Interviewer: A glutamate sits on a strand of our target, an SCP domain-containing protein from Deinococcus, facing the CDR2 loop of a nanobody.

The target sequence is: MTPTRVRLPLRPLVTGLLAAALGSAALAGGGTAPLNTAPQTTAPFGCRPGYVRPDFRALTAQLTQARALWARQRPASYTYDVNQIAAPVLFPGTRVTVSGGRVTRTTLAPGQEGTVNPALSARTMDARFNEMAATLKAQAKAPCPIVRQSFDPAYGYPTRFASGLGDEGIMDGFGEWTISNFTVN

The starting nanobody is: QVQLQESGGGLVQPGGSLRLSCAASGFTFSDYHMSWVRQAPGEGREWVSYISMSFGMTYYADSVKGRFTIARDNVKNTLYLLMDSLKSDDTAVYYCARLTNKEVRMFEESAVDVWGQGTQVTVSS

This is the structural model for those sequences.
């Protein structure tokens, strides 16, 4: 007998939504120490205690540098796996093949079940860079943004991306994805 | 052979603290999002906390925010729930939960593909 009720923190009023975005902790600190206008230890309504705003100039510079490396190193054809959350929904791991600057195949990654969602998963790395850049711009305007990103040091492609809001009241509207099994074809 | 084994439950007075641990085996722990779910007597299961696989992003139910801390150690393949300022309403069986990599809603029972056995937490004076 399973319980009949699961308390879901999903709110019908989404206040930090609309970013087609993923959730992450403060990757880059706020950088400089401007006039102290943000809560330091507690967020009155928006930000969790200890929240530090990401340094979006540094994040953008990191993204640009990684993209330049990718432009120099990218193979003509490659395959990768992606695991993705778009809260409150999980998705199966998906294998994506790219050739000639286009996605040519999407399938379930080995050992995964369910249905591939190409609208979410079918991306070249250039498309992922574009979407990450757009997310950084949108998140820079948010009251308590969280953005985290990581890049492959040899090729420059993004390996992880997460975006969301760092407030205590919002459980949806975050997302993240992780890339693994990058293979040159 | 996939297993989750909780420990650290027990009887504690209001205001007390407990640390729950969940040892994971039989799978690549770092590849999975994890949650704690609890079930009070006579009630449905309630999602308590979540931690993501990629950056360890954490989220909490409103009922436990500021009092509970979820953590994971991907080297030791262990999930933790640090519970402070315990109240009688926290009395429940606490389950370690591995979330599926299927298309499902993440804060529901259907998102859990491996459950631990549960550990009892009783808060009473």
């Amino acid at each position: 007998m399973t319980p009949t009720r699961v308390r879901l923190p999903l709110r019908p009023l989404v206040t930090g939504l609309l970013a087609a975005a993923l959730g992450s902790a403060a990757l880059a600190g706020g950088g400089t120490a401007p006039l102290n206008t943000a809560p330091q230890t507690t967020a009155p309504f928006g930000c969790r205690p200890g929240y530090v705003r990401p340094d979006f100039r540094a994040l953008t510079a990191q993204l640009t540098q990684a993209r330049a490396l990718w432009a120099r190193q990218r193979p003509a054809s490659y395959t990768y796996d992606v695991n993705q959350i778009a809260a409150p929904v999980l998705f199966p791991g998906t294998r994506v093949t790219v050739s000639g600057g286009r996605v040519t195949r999407t399938t379930l990654a080995p050992g995964q079940e369910g249905t591939v969602n190409p609208a979410l998963s079918a991306r070249t790395m250039d498309a992922r860079f574009n979407e990450m850049a757009a997310t950084l711009k949108a998140q820079a305007k948010a009251p308590c943004p969280i953005v985290r990103q990581s890049f492959d040091p040899a090729y420059g492609y993004p390996t992880r991306f997460a975006s969301g809001l760092g407030d205590e009241g919002i459980m949806d509207g975050f997302g993240e994805w992780t890339i693994s099994n990058f293979t040159v074809n | 052979q996939v297993q989750l084994q909780e420990s650290g439950g027990g009887l504690v007075q209001p205001g007390g603290s407990l640390r729950l641990s969940c040892a994971a085996s039989g799978f690549t722990f770092s590849d999975y999002h994890m949650s704690w779910v609890r079930q009070a007597p006579g009630e449905g299961r309630e999602w308590v906390s979540y931690i993501s696989m990629s950056f360890g992003m954490t989220y909490y139910a409103d009922s436990v925010k500021g009092r509970f801390t979820i953590a994971r150690d991907n080297v030791k393949n262990t999930l933790y729930l640090l519970m402070d300022s315990l109240k009688s309403d926290d009395t429940a069986v606490y389950y370690c939960a591995r979330l599926t990599n299927k298309e499902v809603r993440m804060f529901e029972e259907s998102a859990v593909d491996v459950w631990g056995q549960g550990t009892q937490v009783t808060v009473s004076s």

Numbering runs sequentially along each chain and follows no antibody scheme. How do the two meet?

Designer: All structures and binding outcomes here are computed predictions, not measurements. The nanobody's CDR2 lies against the target's strands around that glutamate, Glu176, while CDR3 follows the target loop carrying Pro88 and Leu90. Each mutant is made from, and compared with, the best version so far, which we call the working design.

Interviewer: Does S52K+M57E make this a better or a worse binder?

Designer: A far worse one, by prediction. In CDR2, Ser52 hydrogen-bonds to the target's Glu176, and Met57 rests on the target's Ile146. The mutant cannot be placed reliably. Lysine may be too long for the serine's space, and glutamate may suit a hydrophobic neighbour poorly, but their effects can't be separated. We keep the starting sequence.

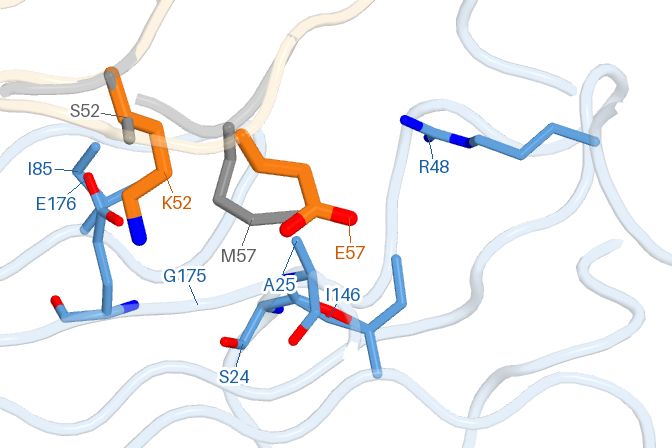
S52K+M57E laid onto the earlier pose near target Ile146 and Glu176, with old side chains gray, new ones orange and target residues blue. Here and below, any dashes link polar atoms that lie close in one sampled model; a bond that most other predictions lack is treated as absent in the text.

Interviewer: If the binder carries S54G, does binding get stronger?

Designer: Yes, it is predicted to strengthen. Ser54 in CDR2 leans on the target's Arg160 and hydrogen-bonds to its Glu176. Glycine keeps only the backbone bond to Arg160, but the binder's Phe55 backbone now bonds to Glu176, and its His33 and Asn101 bond to the target's Asn83. The framework loses both a salt bridge and a like-charge approach to the target's Arg11. Removing the serine may let the loop settle more favorably. This becomes the working design.

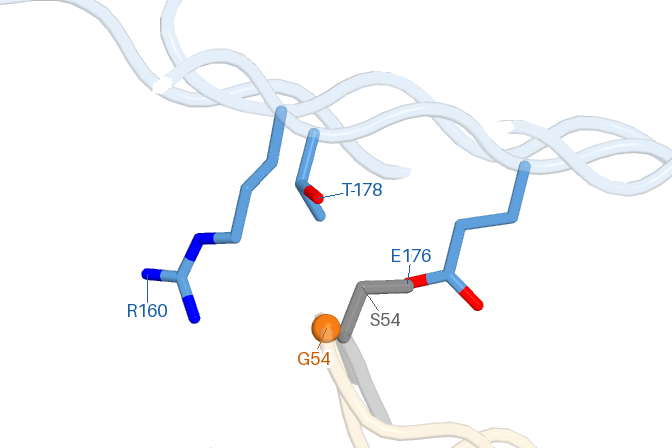
S54G beside target Arg160, Glu176 and Thr178.

Interviewer: Is binding gained or reduced with T100V?

Designer: Neither; predicted binding is about the same. Thr100 in CDR3 only grazes the target's Leu90, as does the similarly shaped valine, so the hydroxyl seems to matter little. The pose shifts and the binder's Phe107 leaves the target's Pro88. Threonine stays.

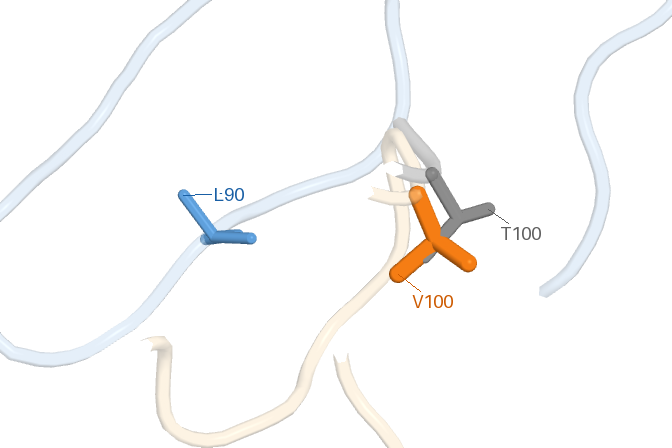
T100V beside target Leu90.

Interviewer: What outcome do you anticipate for F55W?

Designer: A large predicted decline. Phe55 in CDR2 lies across the target's strands, against Arg148, Gln149, Ser150, Arg160, Phe161 and Ala162. With tryptophan, no dependable complex emerges. It is still aromatic, so I suspect the larger ring doesn't fit. The edit is dropped.

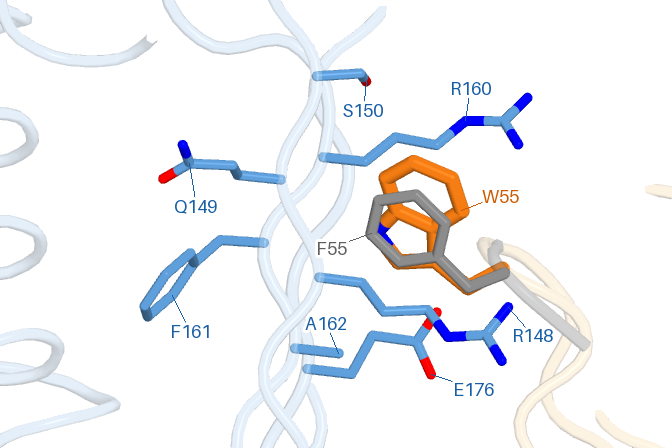
F55W among target Arg148, Ser150, Arg160 and Phe161.

Interviewer: Is the binder better or worse with M53Q?

Designer: Neither; it stays comparable in the model. Met53 in CDR2 touches the target's Asn83 and Thr178, whereas glutamine hydrogen-bonds to Thr178 in a shifted pose. These polar neighbours appear to accept a hydrogen bond in exchange for packing. The working design keeps methionine.

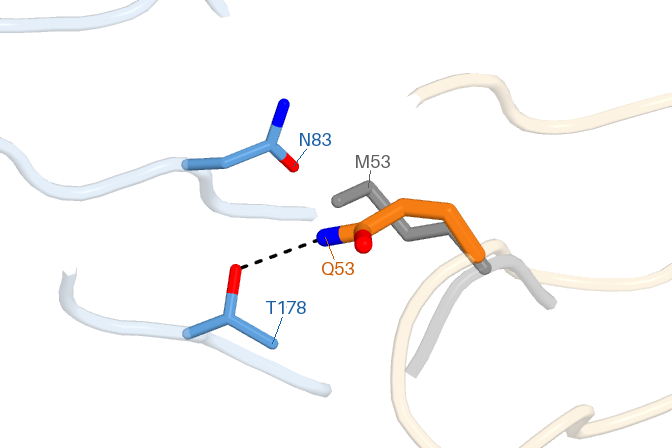
M53Q beside target Asn83 and Thr178.

Interviewer: Would F55L+R105V strengthen binding?

Designer: No, it is expected to weaken sharply. The binder gives up the Phe55 ring along with Arg105, a CDR3 residue that just brushes the target's Pro88 and Val89. The mutant's placement is uncertain. The ring's broader contact makes its loss the likelier cause, though this pair alone can't show that. Neither edit is kept.

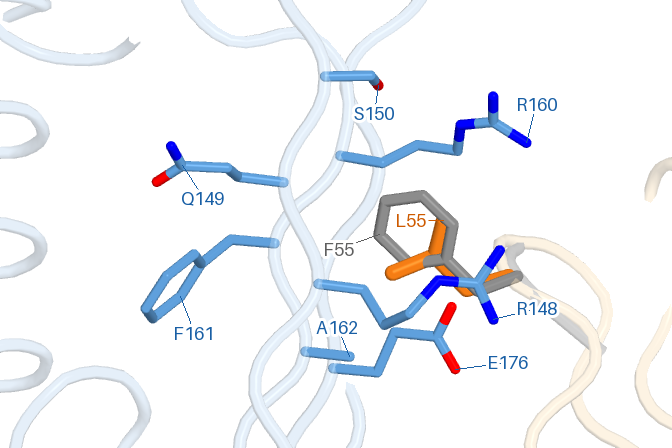
F55L laid onto the earlier pose near target Arg148, Arg160 and Phe161.

Interviewer: With M106V+F107V, is binding gained or reduced?

Designer: Greatly reduced, the prediction says. In CDR3, Met106 nestles against the target's Ala87, Pro88, Leu90 and Met171, with a backbone-to-backbone bond to Pro88. Its neighbour Phe107 covers the target's Pro88 and Met171. The valines yield no trustworthy pose; although hydrophobic, they may be too short to span this surface. We discard the pair.

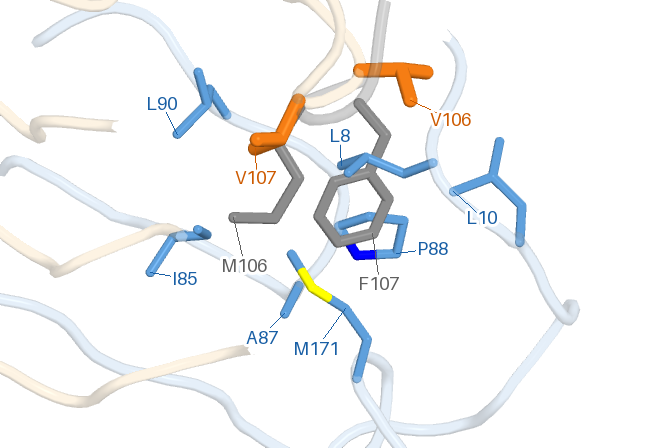
M106V+F107V near target Ala87, Pro88, Leu90 and Met171.

Interviewer: What do you expect from M106G+F107R?

Designer: A steep decline in modelled binding, with no clear docking arrangement. Glycine removes the side chain that meets the target's Pro88 and Leu90, and arginine brings charge to a nonpolar patch. Either could be responsible, and the working design stands.

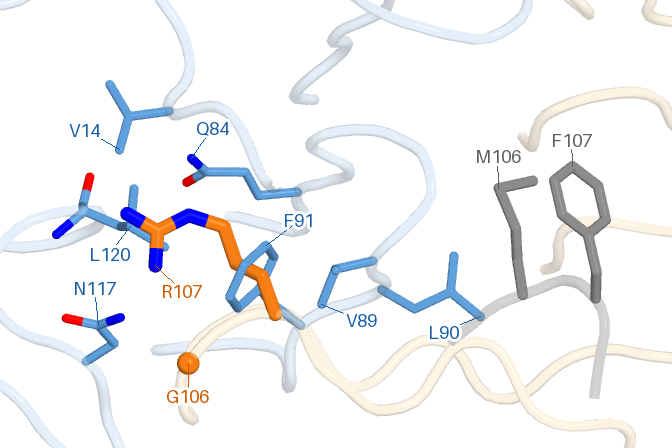
M106G+F107R laid onto the earlier pose near target Val89, Leu90 and Phe91.

Interviewer: Does T58G+N101D give a better or a worse binder?

Designer: A much worse one, as computed. Thr58 in CDR2 bonds through its backbone to the target's Arg48, and Asn101 in CDR3 bonds to the target's Asn83. The mutant has no credible pose to inspect. Glycine might loosen the backbone, while aspartate adds charge and loses the amide's hydrogen-bond donor. Neither goes forward.

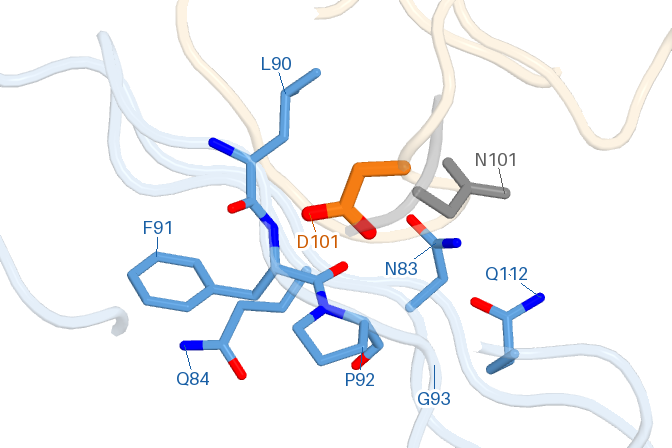
N101D laid onto the earlier pose near target Asn83, Gln84 and Leu90.

Interviewer: If the binder carries F55L alone, does it bind more strongly?

Designer: No, predicted binding weakens greatly, and the complex is poorly defined. So this edit is damaging without any change at binder position 105. Leucine is hydrophobic, but probably can't replace a flat ring lying against the target's Arg148 and Arg160. Phenylalanine stays.

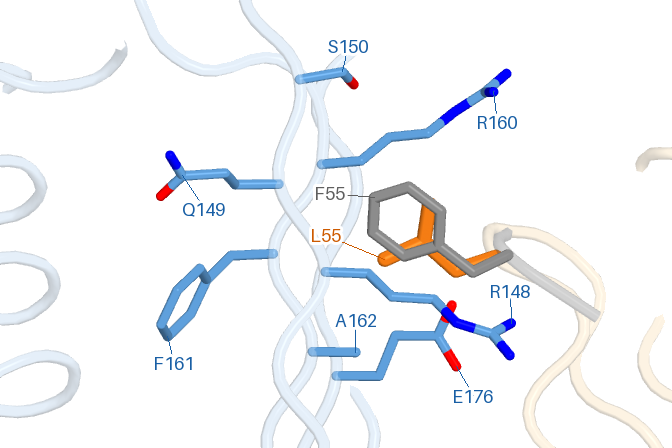
F55L among target Arg148, Gln149, Arg160 and Phe161.

Interviewer: Is binding gained or reduced with F55L+R105Y?

Designer: Heavily reduced in the prediction, again without a reliable pose. Tyrosine replaces the lightly engaged Arg105 of CDR3, but an aromatic there apparently can't make up for the one missing from CDR2. We keep neither edit.

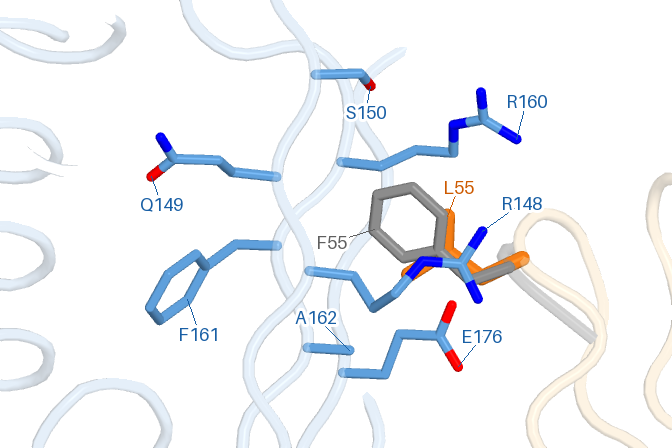
F55L laid onto the earlier pose near target Ser150, Arg160 and Ala162.

Interviewer: What would you anticipate with F55I?

Designer: A large drop in computed binding. Isoleucine gives no convincing placement on the target strands that phenylalanine covers. It branches close to the backbone and has no flat face, which may make it a poor match. It is set aside.

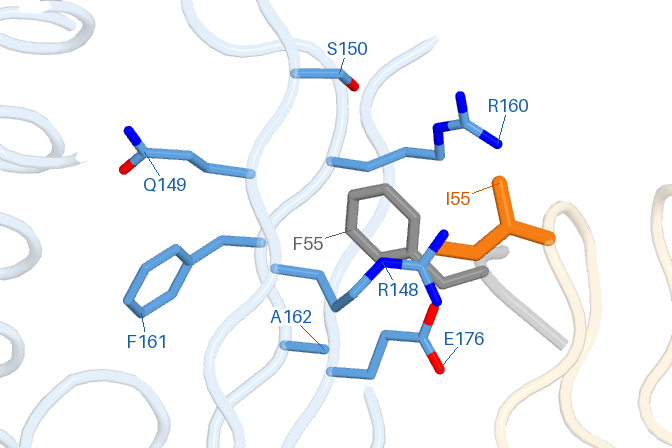
F55I laid onto the earlier pose near target Arg148, Arg160 and Glu176.

Interviewer: And F55V, better or worse?

Designer: Far worse, by prediction, and its position on the target is unresolved. Valine is smaller still and presumably can't reach across from the target's Arg148 to its Phe161. The working design is unchanged.

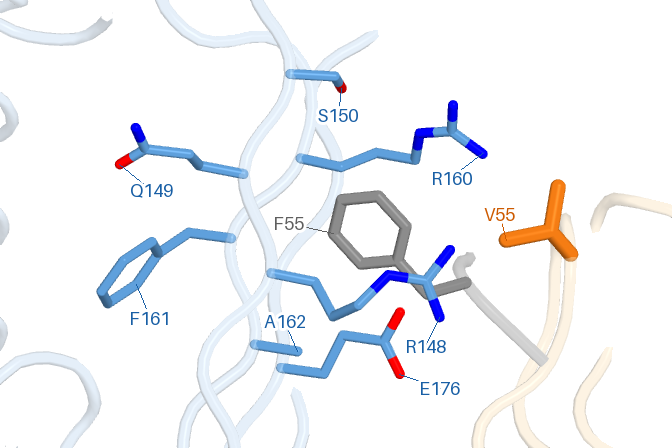
F55V laid onto the earlier pose near target Arg148, Phe161 and Ala162.

Interviewer: Would H33V+G54Y make binding stronger?

Designer: No, modelled binding stays about the same. In CDR1, valine keeps His33's contact with the target's Ile85 but loses its bond to Asn83. The binder's Tyr54 leans on the target's Arg160, and its backbone bonds to Glu176 instead of Arg160. As the pose shifts, the binder's Met53 gains a backbone bond to Glu176 and its Asn101 lets go of Asn83. Gains and losses may cancel. Position 54 can evidently hold a large residue in this pairing, but the pair isn't adopted.

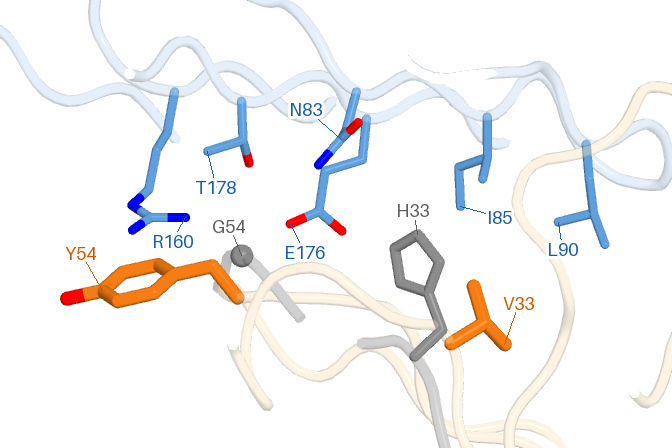
H33V+G54Y near target Asn83, Ile85, Arg160 and Glu176.

Interviewer: Is binding gained or reduced with Y50F+Y59N?

Designer: Gained, by a large predicted margin. Both positions are in CDR2. Tyr50 touches the target's Phe174, while phenylalanine also reaches its Ile85 and Leu90. Tyr59 contacts the target's Met171 and Phe174, while asparagine keeps only Met171. The pose shifts, adding a backbone bond from the binder's Gly54 to the target's Glu176; losses include the salt bridge from binder Lys102 to target Glu113. Shedding the hydroxyl at position 50 may let the ring settle among hydrophobic neighbours, but neither edit can be credited alone. Both enter the working design.

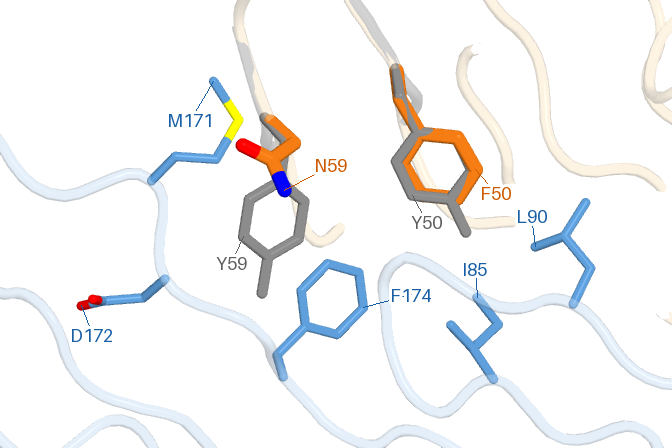
Y50F+Y59N, with the old binder laid onto the new pose, near target Ile85, Leu90, Met171 and Phe174.

Interviewer: What outcome do you expect from M106I?

Designer: An improvement in predicted binding. Like methionine, isoleucine at this CDR3 position sits against the target's Pro88 and Leu90 and keeps the backbone bond to Pro88, though it loses Ala87. In the adjusted pose, the binder's Ser52 meets the target's Phe174, and its Asn59 bonds to the backbone of target Asp172, while its His33 leaves target Ile85. A less flexible hydrophobic side chain may steady the loop, but the local contacts don't explain the gain. We carry it forward.

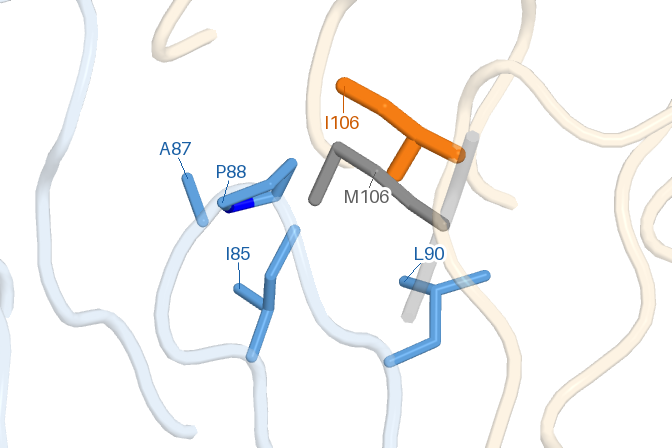
M106I near target Ile85, Ala87, Pro88 and Leu90.

Interviewer: Does F55E turn it into a better or a worse binder?

Designer: A far worse one in the model. Glutamate only skims the target's Arg148 and Arg160, where the ring packs broadly. The pose moves, and the binder's Gly54 loses its backbone bonds to the target's Arg160 and Glu176. Despite the nearby arginines, an opposite charge seems no substitute for the ring's shape. Phenylalanine remains.

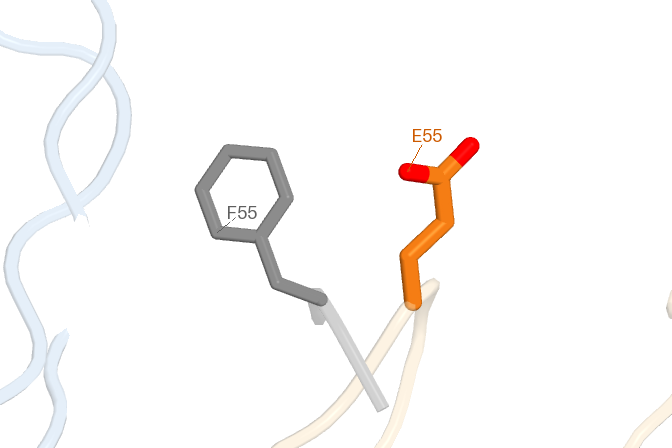
F55E, with the old binder laid onto the new pose.

Interviewer: Which design ranks highest overall?

Designer: The one carrying Y50F+S54G+Y59N+M106I, which is predicted to bind far better than the start and has a confidently modelled interface.

Its sequence is: QVQLQESGGGLVQPGGSLRLSCAASGFTFSDYHMSWVRQAPGEGREWVSFISMGFGMTNYADSVKGRFTIARDNVKNTLYLLMDSLKSDDTAVYYCARLTNKEVRIFEESAVDVWGQGTQVTVSS

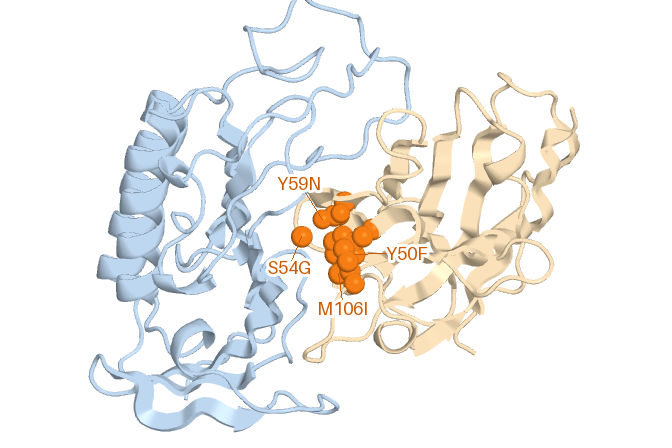
The whole final complex, with the target pale blue, the binder pale orange and side chains that differ from the start as orange spheres.

Interviewer: So what does this target want from a binder?

Designer: The predictions favor phenylalanine at binder position 55, lying across the target strands that carry Arg148 and Arg160. Nearby, they favor the binder's Ser52 and the backbones of Gly54 and Phe55 bonding to the target's Glu176. They prefer the binder's Phe50 and Asn59 as a pair, with the ring against the target's Ile85, Leu90 and Phe174. In CDR3, they favor hydrophobic Val104, Ile106 and Phe107 along the target's Pro88 to Leu90 stretch, supported by backbone hydrogen bonds.

Binder positions 53 and 100 tolerate the similarly sized replacements tried. The predictions argue against larger, aliphatic or acidic residues at 55, against charging 52 and 57 together, against shrinking 106 while replacing the ring at 107, and against pairing glycine at 58 with aspartate at 101.